The target is an ADF-H domain-containing protein from Dictyostelia.

Target sequence: MATCTLPDEYFEEFKALKKERSPKNTAMVFMIDKSKHEFKIEETFVDISLEKLQEELSNTSPRYIVYVYKHTHPDGRQSFPMVFIYFMPKGISPAVAMTYSANKEILVNKLEIMKSFNAETVETLTEPWLKEKLAFFK

Starting nanobody, numbered sequentially along the chain: EVQLVESGGGLVQPGGSLTLSCAASGFMFAFRTMAWYRQAPGKKRELVAAIDSKGSTTYMDSVKGRFTISRDNAKNSVYLQMNSLRAEDTAVYYCARRSPPTNEVASWGQGTLVTVSS

Backbone model:
């Protein structure tokens, strides 16, 4: 059983994001440090759209992404849903894919994020896509 | 996008003082190690001072006691107070953000020139 842990310093950074009252569009990108059996934050991009995030990702590397979406509804109301995006591109080596798939739920449960979606290409990551996914939840 | 913008460089006489500032945006500033590097003509870029997310500082030997690095997380800014300046401190000074996993530089500013001459 491949089990990764989340070091306290990265969990503290996540908690700071979660406490933000009016966050900007923010992408917190996690990867696995295989040698330490740890999750790590590769980067937290503040004020970034999903479309721009595509430029920061690689179709050769899986990532876990926590995205805070600043959603302005038609009536002017704002909400800030936090979602987990499992980015697993096609063509990843079976060993790497297994490592990421085995540890996905560990991270999701640690972060207590209820909304989780999959993406297999960088081009999937768009605001229309996320709005469609979120419309499925109330 | 990540941006680091230095200011405060200039011409100063030996023994003088100067304060450099770096305004940061686009990342979780409070959770990153920030640093000042410098590069004199014909020399390699070298670490001058660093300050981690907890406020712990390190300095190169030749600037200890003369330079002070500080940060203001409310303003997303890092500073370098340079006192007792010497001609050897003449360089372009760069603000840098370090990656938390490796402490390698993840981003550089554009640089600000400090010239110390009589």
């Amino acid at each position: 059983m491949a089990t990764c842990t989340l070091p306290d310093e990265y969990f503290e950074e996540f908690k700071a994001l979660k406490k933000e009252r009016s966050p900007k569009n923010t992408a917190m990108v996690f990867m696995i440090d295989k040698s330490k059996h740890e999750f790590k934050i590769e980067e937290t991009f503040v004020d970034i759209s999903l479309e721009k995030l595509q430029e920061e990702l690689s179709n050769t590397s899986p990532r876990y992404i926590v995205y805070v979406y600043k959603h302005t509804h038609p009536d002017g109301r704002q909400s800030f849903p936090m979602v987990f995006i499992y980015f697993m591109p096609k063509g990843i080596s079976p060993a790497v894919a297994m490592t990421y798939s085995a540890n996905k739920e560990i991270l999701v449960n640690k972060l207590e994020i209820m909304k989780s979606f999959n993406a297999e290409t960088v081009e999937t990551l768009t605001e229309p896509w996320l709005k469609e996914k979120l419309a499925f939840f109330k | 996008e990540v941006q680091l913008v230095e200011s405060g460089g200039g011409l100063v006489q030996p023994g003088g003082s100067l304060t450099l500032s770096c305004a940061a945006s686009g990342f979780m500033f409070a959770f990153r190690t920030m640093a000042w590097y410098r590069q004199a003509p014909g020399k390699k870029r070298e670490l001058v001072a660093a300050i981690d997310s907890k406020g712990s500082t390190t300095y190169m030997d030749s600037v200890k006691g003369r330079f002070t690095i500080s940060r203001d997380n409310a303003k997303n800014s890092v500073y370098l107070q340079m006192n007792s300046l010497r001609a050897e401190d003449t360089a372009v000074y760069y603000c840098a953000r370090r990656s938390p996993p490796t402490n390698e530089v993840a981003s550089w500013g554009q640089g600000t020139l400090v010239t110390v001459s009589s």

Every structure and binding outcome described here is computed rather than measured.

## Design 1: F31K and P100L

The binder's Phe31, in the CDR1 loop, rests on the target's helical residues Glu12, Glu13 and Ala16, while Pro100 in CDR3 lies against target Tyr10. What happens with lysine and leucine in their places?

Prediction: The modelled interaction gets much weaker, and no reliable bound arrangement emerges. Lysine may look like a good partner for glutamates, but it lacks the ring's broad packing surface, and leucine loosens a backbone that proline restrains. Either could be responsible.

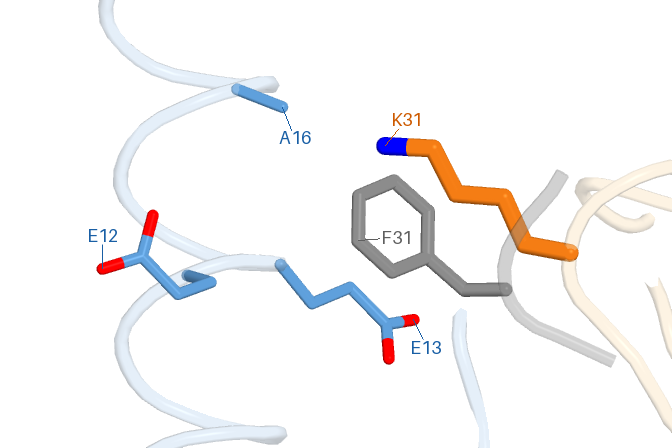
F31K beside target Glu12, Glu13 and Ala16, with the old side chain in gray, the new one in orange and target residues in blue. Only one of the repeated predictions is pictured each time, with dashes for its possible hydrogen bonds; a bond that most other predictions lack is treated as absent in the text.

## Design 2: R97K

Arg97 in the binder's CDR3 forms a salt bridge with Glu43, on a target strand. Does it matter if lysine supplies the positive charge instead?

Prediction: R97K is predicted to strengthen binding, and this design becomes the incumbent, the best so far and the basis for further substitutions. Lys97 keeps the bridge to Glu43. Its smaller charged group may fit the site more comfortably, though the contacts alone do not explain the gain.

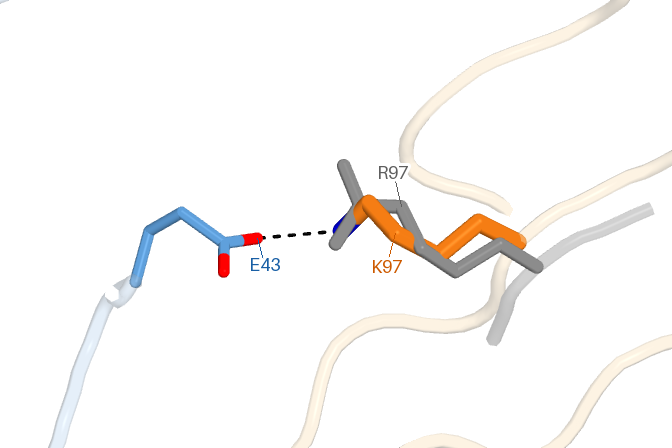
R97K next to target Glu43.

## Design 3: G26M and R32N

In CDR1, Gly26 makes a backbone-to-backbone hydrogen bond with target Val46, and Arg32 forms salt bridges with target Glu13 and Glu43. How do methionine at 26 and asparagine at 32 fare?

Prediction: The pair is predicted to weaken binding greatly, leaving the nanobody's placement uncertain. A short, neutral asparagine cannot reproduce arginine's salt bridges, which is a plausible cause, although the methionine may also contribute.

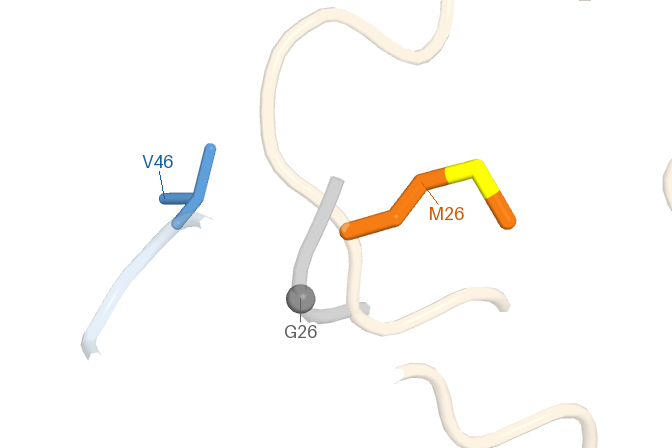
G26M near target Val46, with the variant superimposed on the earlier design's pose.

## Design 4: F31L and K97N

The binder's Phe31 covers target Glu12, Glu13 and Ala16, and its Lys97 pairs with target Glu43. Can leucine and asparagine take over these jobs?

Prediction: Together they are predicted to diminish binding sharply, and the complex has no convincing geometry. Leucine offers less surface than phenylalanine, and asparagine removes the charge facing Glu43. The two effects cannot be separated here.

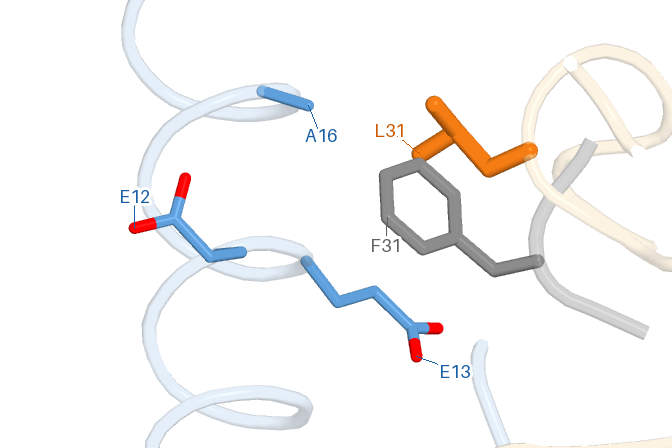
F31L with target Glu12, Glu13 and Ala16.

## Design 5: F31L and P100G

What if the same leucine replaces Phe31, over target Glu12, Glu13 and Ala16, while glycine replaces the binder's Pro100, which leans on target Tyr10?

Prediction: The modelled interaction becomes far weaker, with no dependable docking position. Lys97 is intact this time, so keeping its charge is not enough. Glycine may leave CDR3 too flexible, leucine may cover the helix poorly, or both.

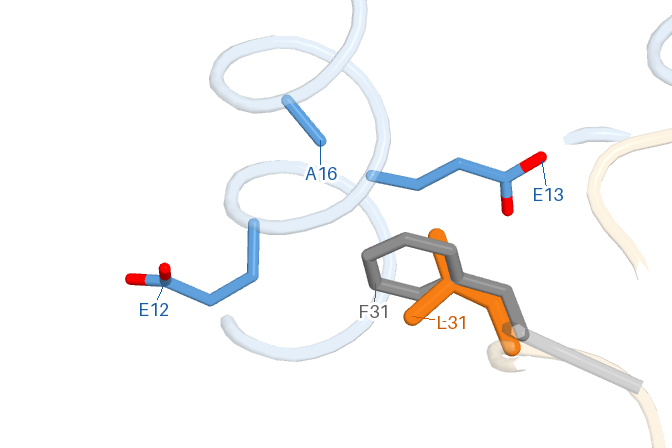
The F31L substitution facing target Glu12, Glu13 and Ala16.

## Design 6: G26Y and P101V

The binder's Gly26 meets target Val46 through a backbone hydrogen bond, and Pro101 in CDR3 sits against the target's strand residues Lys40 and Glu42. What do tyrosine at 26 and valine at 101 do?

Prediction: They are predicted to boost binding, and both join Lys97 in the new incumbent. Tyr26 retains the backbone bond and adds packing against Asp47 in a target loop. Val101 touches target Met31 as well as Lys40 and Glu42. Extra surface contact probably helps, but neither substitution can be credited alone.

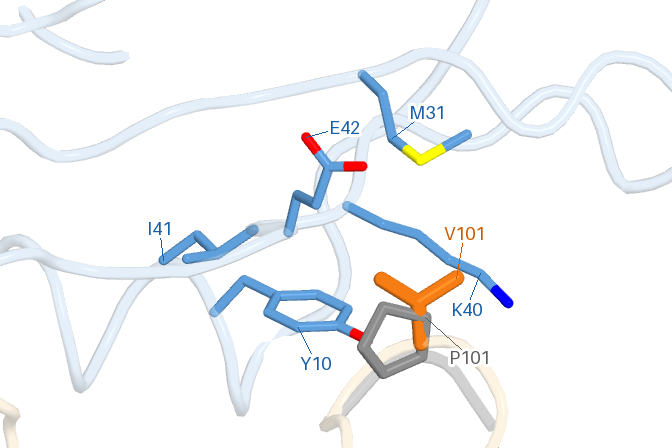
P101V among target Tyr10, Met31, Lys40, Ile41 and Glu42.

## Design 7: Y26F and P100L

In the incumbent, Tyr26 contacts target Val46 and Asp47, and the backbone of Pro100 now hydrogen-bonds to target Tyr10. What follows from removing the hydroxyl of Tyr26 and putting leucine at 100?

Prediction: This design is predicted to weaken binding substantially. Phe26 makes no lasting contact with the target, Leu100 lies against target Ile41, and the unchanged Val101 loses target Met31 and Lys40. Replacing proline may reshape CDR3 and displace its neighbour, though the missing hydroxyl could matter too.

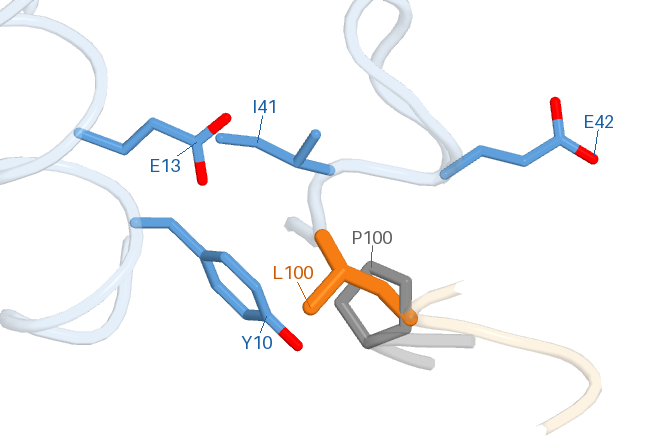
P100L with target Tyr10, Glu13, Ile41 and Glu42.

## Design 8: Y26D

The binder's Tyr26 bonds to the backbone of target Val46 and rests against target Asp47. Can aspartate stand in for it?

Prediction: With this substitution alone, the modelled interaction gets much weaker and the binding mode becomes unclear. Aspartate gives up the ring and would bring a negative charge close to Asp47, so repulsion is a likely reason.

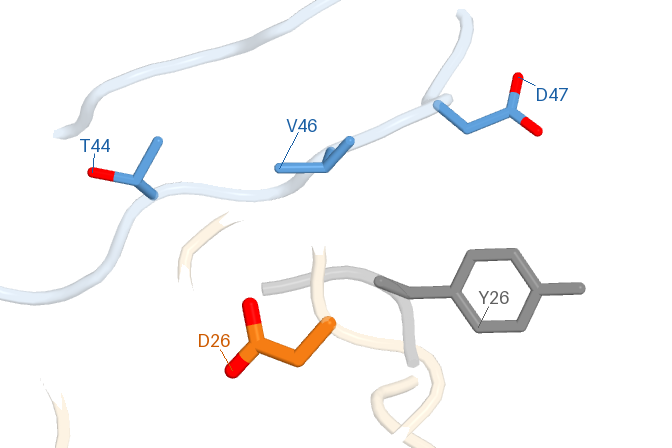
Y26D overlaid on the earlier design's pose, near target Thr44, Val46 and Asp47.

## Design 9: P100F and V101L

In CDR3, Pro100 hydrogen-bonds through its backbone to target Tyr10, and Val101 nestles against target Met31, Lys40 and Glu42. How does the site respond to larger hydrophobic residues at both positions?

Prediction: The substitutions are predicted to diminish binding greatly. Phe100 finds target Tyr10 and Ile41, but Leu101 has no consistent partner. The new packing apparently fails to make up for what the proline and valine provide.

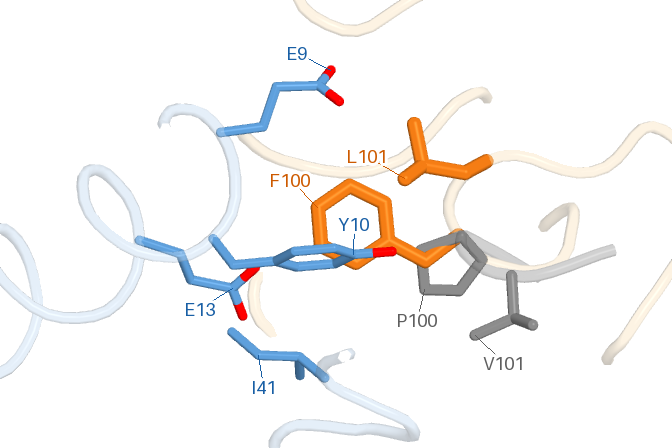
V101L and P100F near target Glu9, Tyr10, Glu13 and Ile41, with the old binder superimposed on the new pose.

## Design 10: K97H

The binder's Lys97 holds a salt bridge to target Glu43. What does histidine do there?

Prediction: K97H is predicted to weaken binding severely, and no trustworthy placement is found. Histidine is shorter than lysine and mostly uncharged at neutral pH, so it probably lacks both the reach and the charge to pair with Glu43.

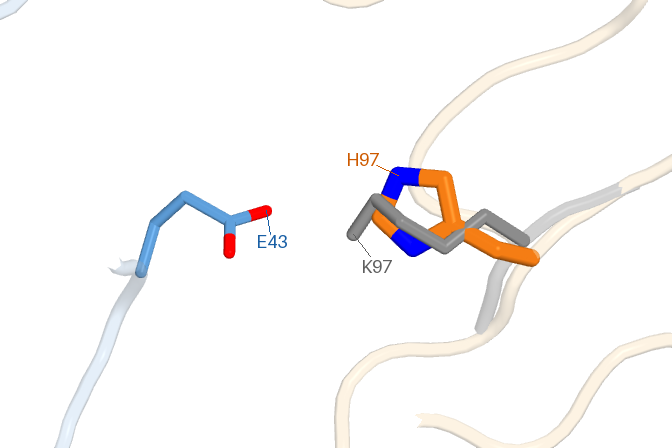
K97H beside target Glu43, with the variant placed on the earlier design's pose.

## Design 11: Y26R and V101Y

The binder's Tyr26 engages target Val46 and Asp47, while its Val101 touches target Met31, Lys40 and Glu42. What comes of arginine at 26 and tyrosine at 101?

Prediction: The modelled interaction is essentially unchanged, so the incumbent stays. Arg26 keeps the backbone bond and forms a salt bridge with Asp47. Tyr101 lies against target Glu9 and Tyr10, hydrogen-bonding to the Glu9 backbone and to Glu13. Meanwhile, the binder's Pro100 loses its bond to Tyr10 and gains packing against target Glu43. The gains and losses seem to cancel.

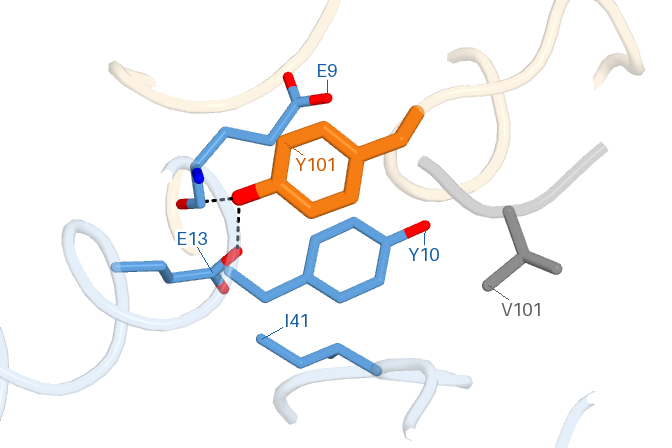
V101Y with target Glu9, Tyr10, Glu13 and Ile41, the old binder overlaid on the new pose.

## Design 12: F27L and F31T

In CDR1, Phe27 only grazes target Glu43, Thr44 and Val46, whereas Phe31 sits on target Glu12, Glu13 and Ala16. What if these rings become leucine and threonine?

Prediction: The change is predicted to diminish binding steeply, with no well-defined complex. Threonine is probably too small to cover the helix as phenylalanine does. Phe27 might also support the shape of CDR1 despite its slight contact with the target.

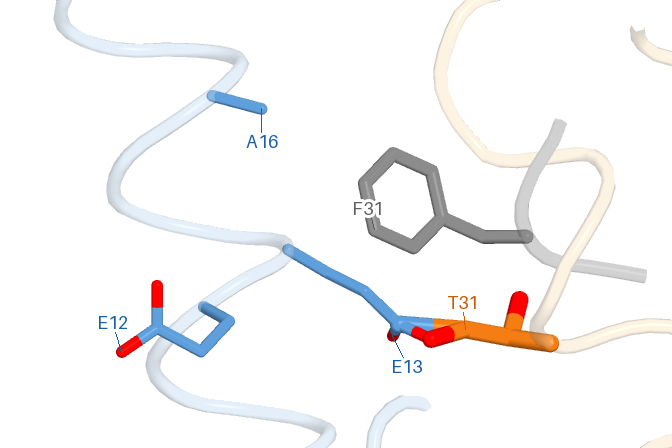
F31T opposite target Glu12, Glu13 and Ala16.

## Design 13: Y26R and R32K

The binder's Tyr26 contacts target Val46 and Asp47, and its Arg32 bridges target Glu13 and Glu43. How does arginine at 26 combine with lysine at 32?

Prediction: The modelled interaction gets far weaker. Lys32 pairs with Glu13 but no longer with Glu43, and Arg26 keeps only the backbone bond. Elsewhere, the binder's Met28 loses target Val46, and Pro100 trades its hydrogen bond to target Tyr10 for packing. Since Y26R is tolerated in design 11, albeit with a different partner, suspicion falls on R32K. Lysine's compact tip may be unable to span the glutamates as arginine's broad guanidinium group does.

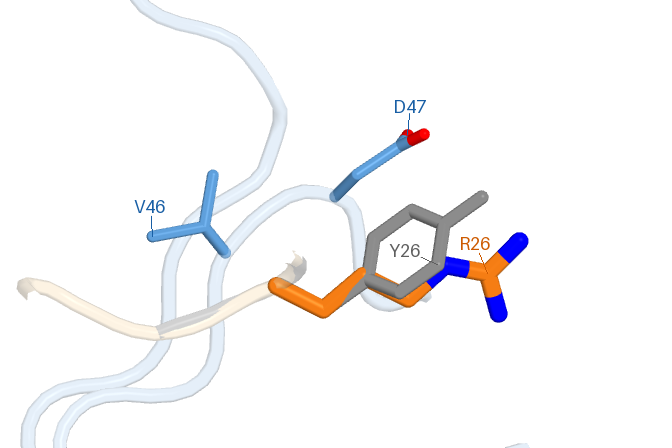
Y26R alongside target Val46 and Asp47.

## Design 14: R32Y

The binder's Arg32 links Glu13 on the target's helix with Glu43 on its strand. Is tyrosine an alternative?

Prediction: On its own, R32Y is predicted to weaken binding drastically, and the nanobody cannot be placed with confidence. Tyrosine can donate a hydrogen bond but carries no positive charge, which likely makes it a poor match for this acidic spot.

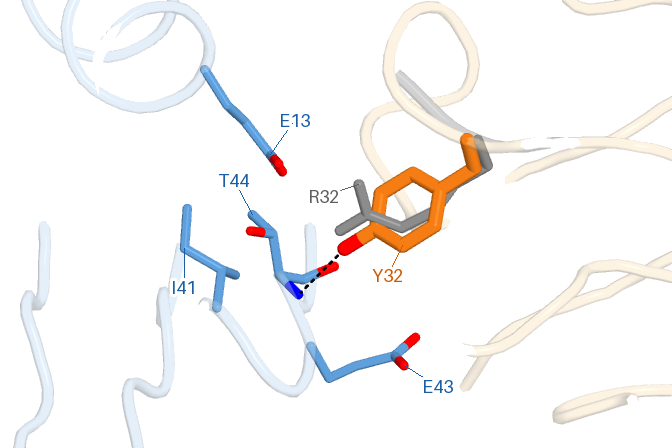
R32Y amid target Glu13, Ile41, Glu43 and Thr44.

## Design 15: K97Y and P100Y

In CDR3, Lys97 pairs with target Glu43 and the Pro100 backbone bonds to target Tyr10. What happens when both become tyrosine?

Prediction: The modelled interaction becomes much weaker, and the nanobody shifts on the target. Tyr97 merely brushes target Glu43 and Thr44, while Tyr100 contacts target Tyr10, Glu13 and Ile41 and hydrogen-bonds to Glu13. The binder's Glu1 takes over the backbone bond to target Val46, and its Phe27 meets target Ala16 and Leu17. Tyr26 loses target Val46 and Asp47, and Val101 loses target Lys40. The new contacts apparently cannot replace the salt bridge and the original alignment.

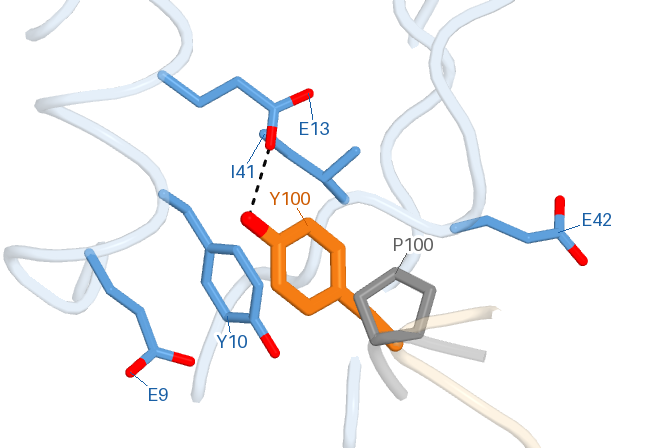
P100Y with target Glu9, Tyr10, Glu13, Ile41 and Glu42.

## Design 16: F31M

The binder's Phe31 lies across target Glu12, Glu13 and Ala16. Can methionine, another sizeable hydrophobic residue, fill that role?

Prediction: F31M is predicted to diminish binding greatly, leaving no credible bound arrangement. With position 31 changed in isolation, the result suggests that hydrophobicity is not enough and that a flat, rigid ring suits this helix surface.

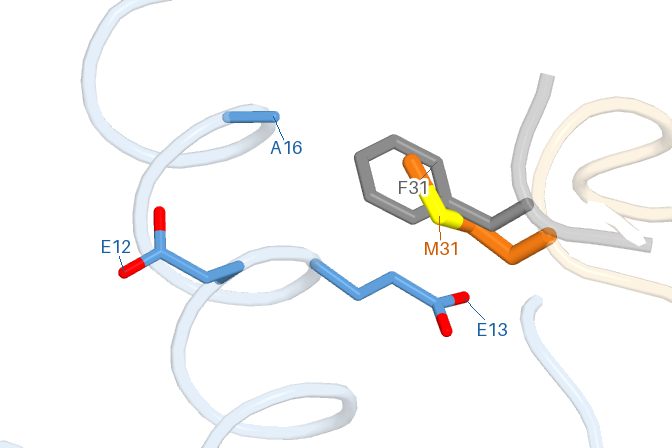
F31M against target Glu12, Glu13 and Ala16.

## What the predictions favor

The best design overall is design 6, which carries G26Y, R97K and P101V. Its modelled interaction is far stronger than the starting nanobody's, and its interface is predicted with confidence.

Final sequence: EVQLVESGGGLVQPGGSLTLSCAASYFMFAFRTMAWYRQAPGKKRELVAAIDSKGSTTYMDSVKGRFTISRDNAKNSVYLQMNSLRAEDTAVYYCAKRSPVTNEVASWGQGTLVTVSS

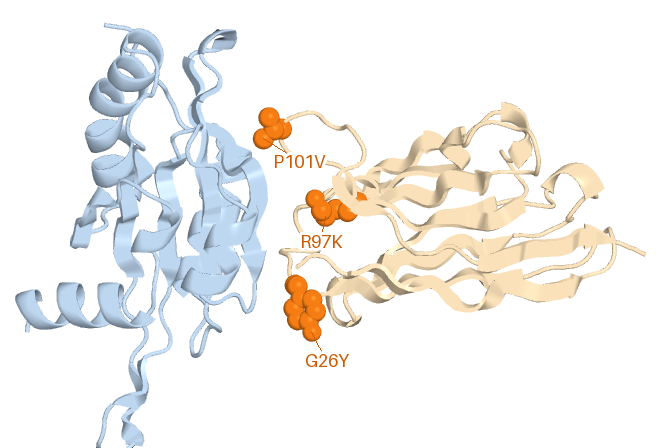
The final complex, with the target in pale blue, the binder in pale orange and side chains that differ from the start as orange spheres.

The predictions favor well-placed positive charges facing this acidic surface: arginine at binder position 32 to span target Glu13 and Glu43, and lysine at 97 to pair with Glu43. Shape seems to matter alongside charge, since each position prefers a different basic residue.

Around those charges, they favor close packing. The binder's Phe31 covers the target helix, its Met28 (never varied) rests on target Glu13, Thr44 and Val46, and its Val101 meets target Met31, Lys40 and Glu42. Tyr26 combines a backbone bond to target Val46 with packing on Asp47, although arginine at 26 together with tyrosine at 101 does about as well. Pro100, bonded to target Tyr10, looks worth keeping: every design that replaces it fares much worse, though each also carries another substitution.

The predictions argue against aspartate at 26, neutral residues at 32 or 97, and giving up the aromatic ring at 31. They also discourage bulk at 100, where new contacts come with the loss of existing ones.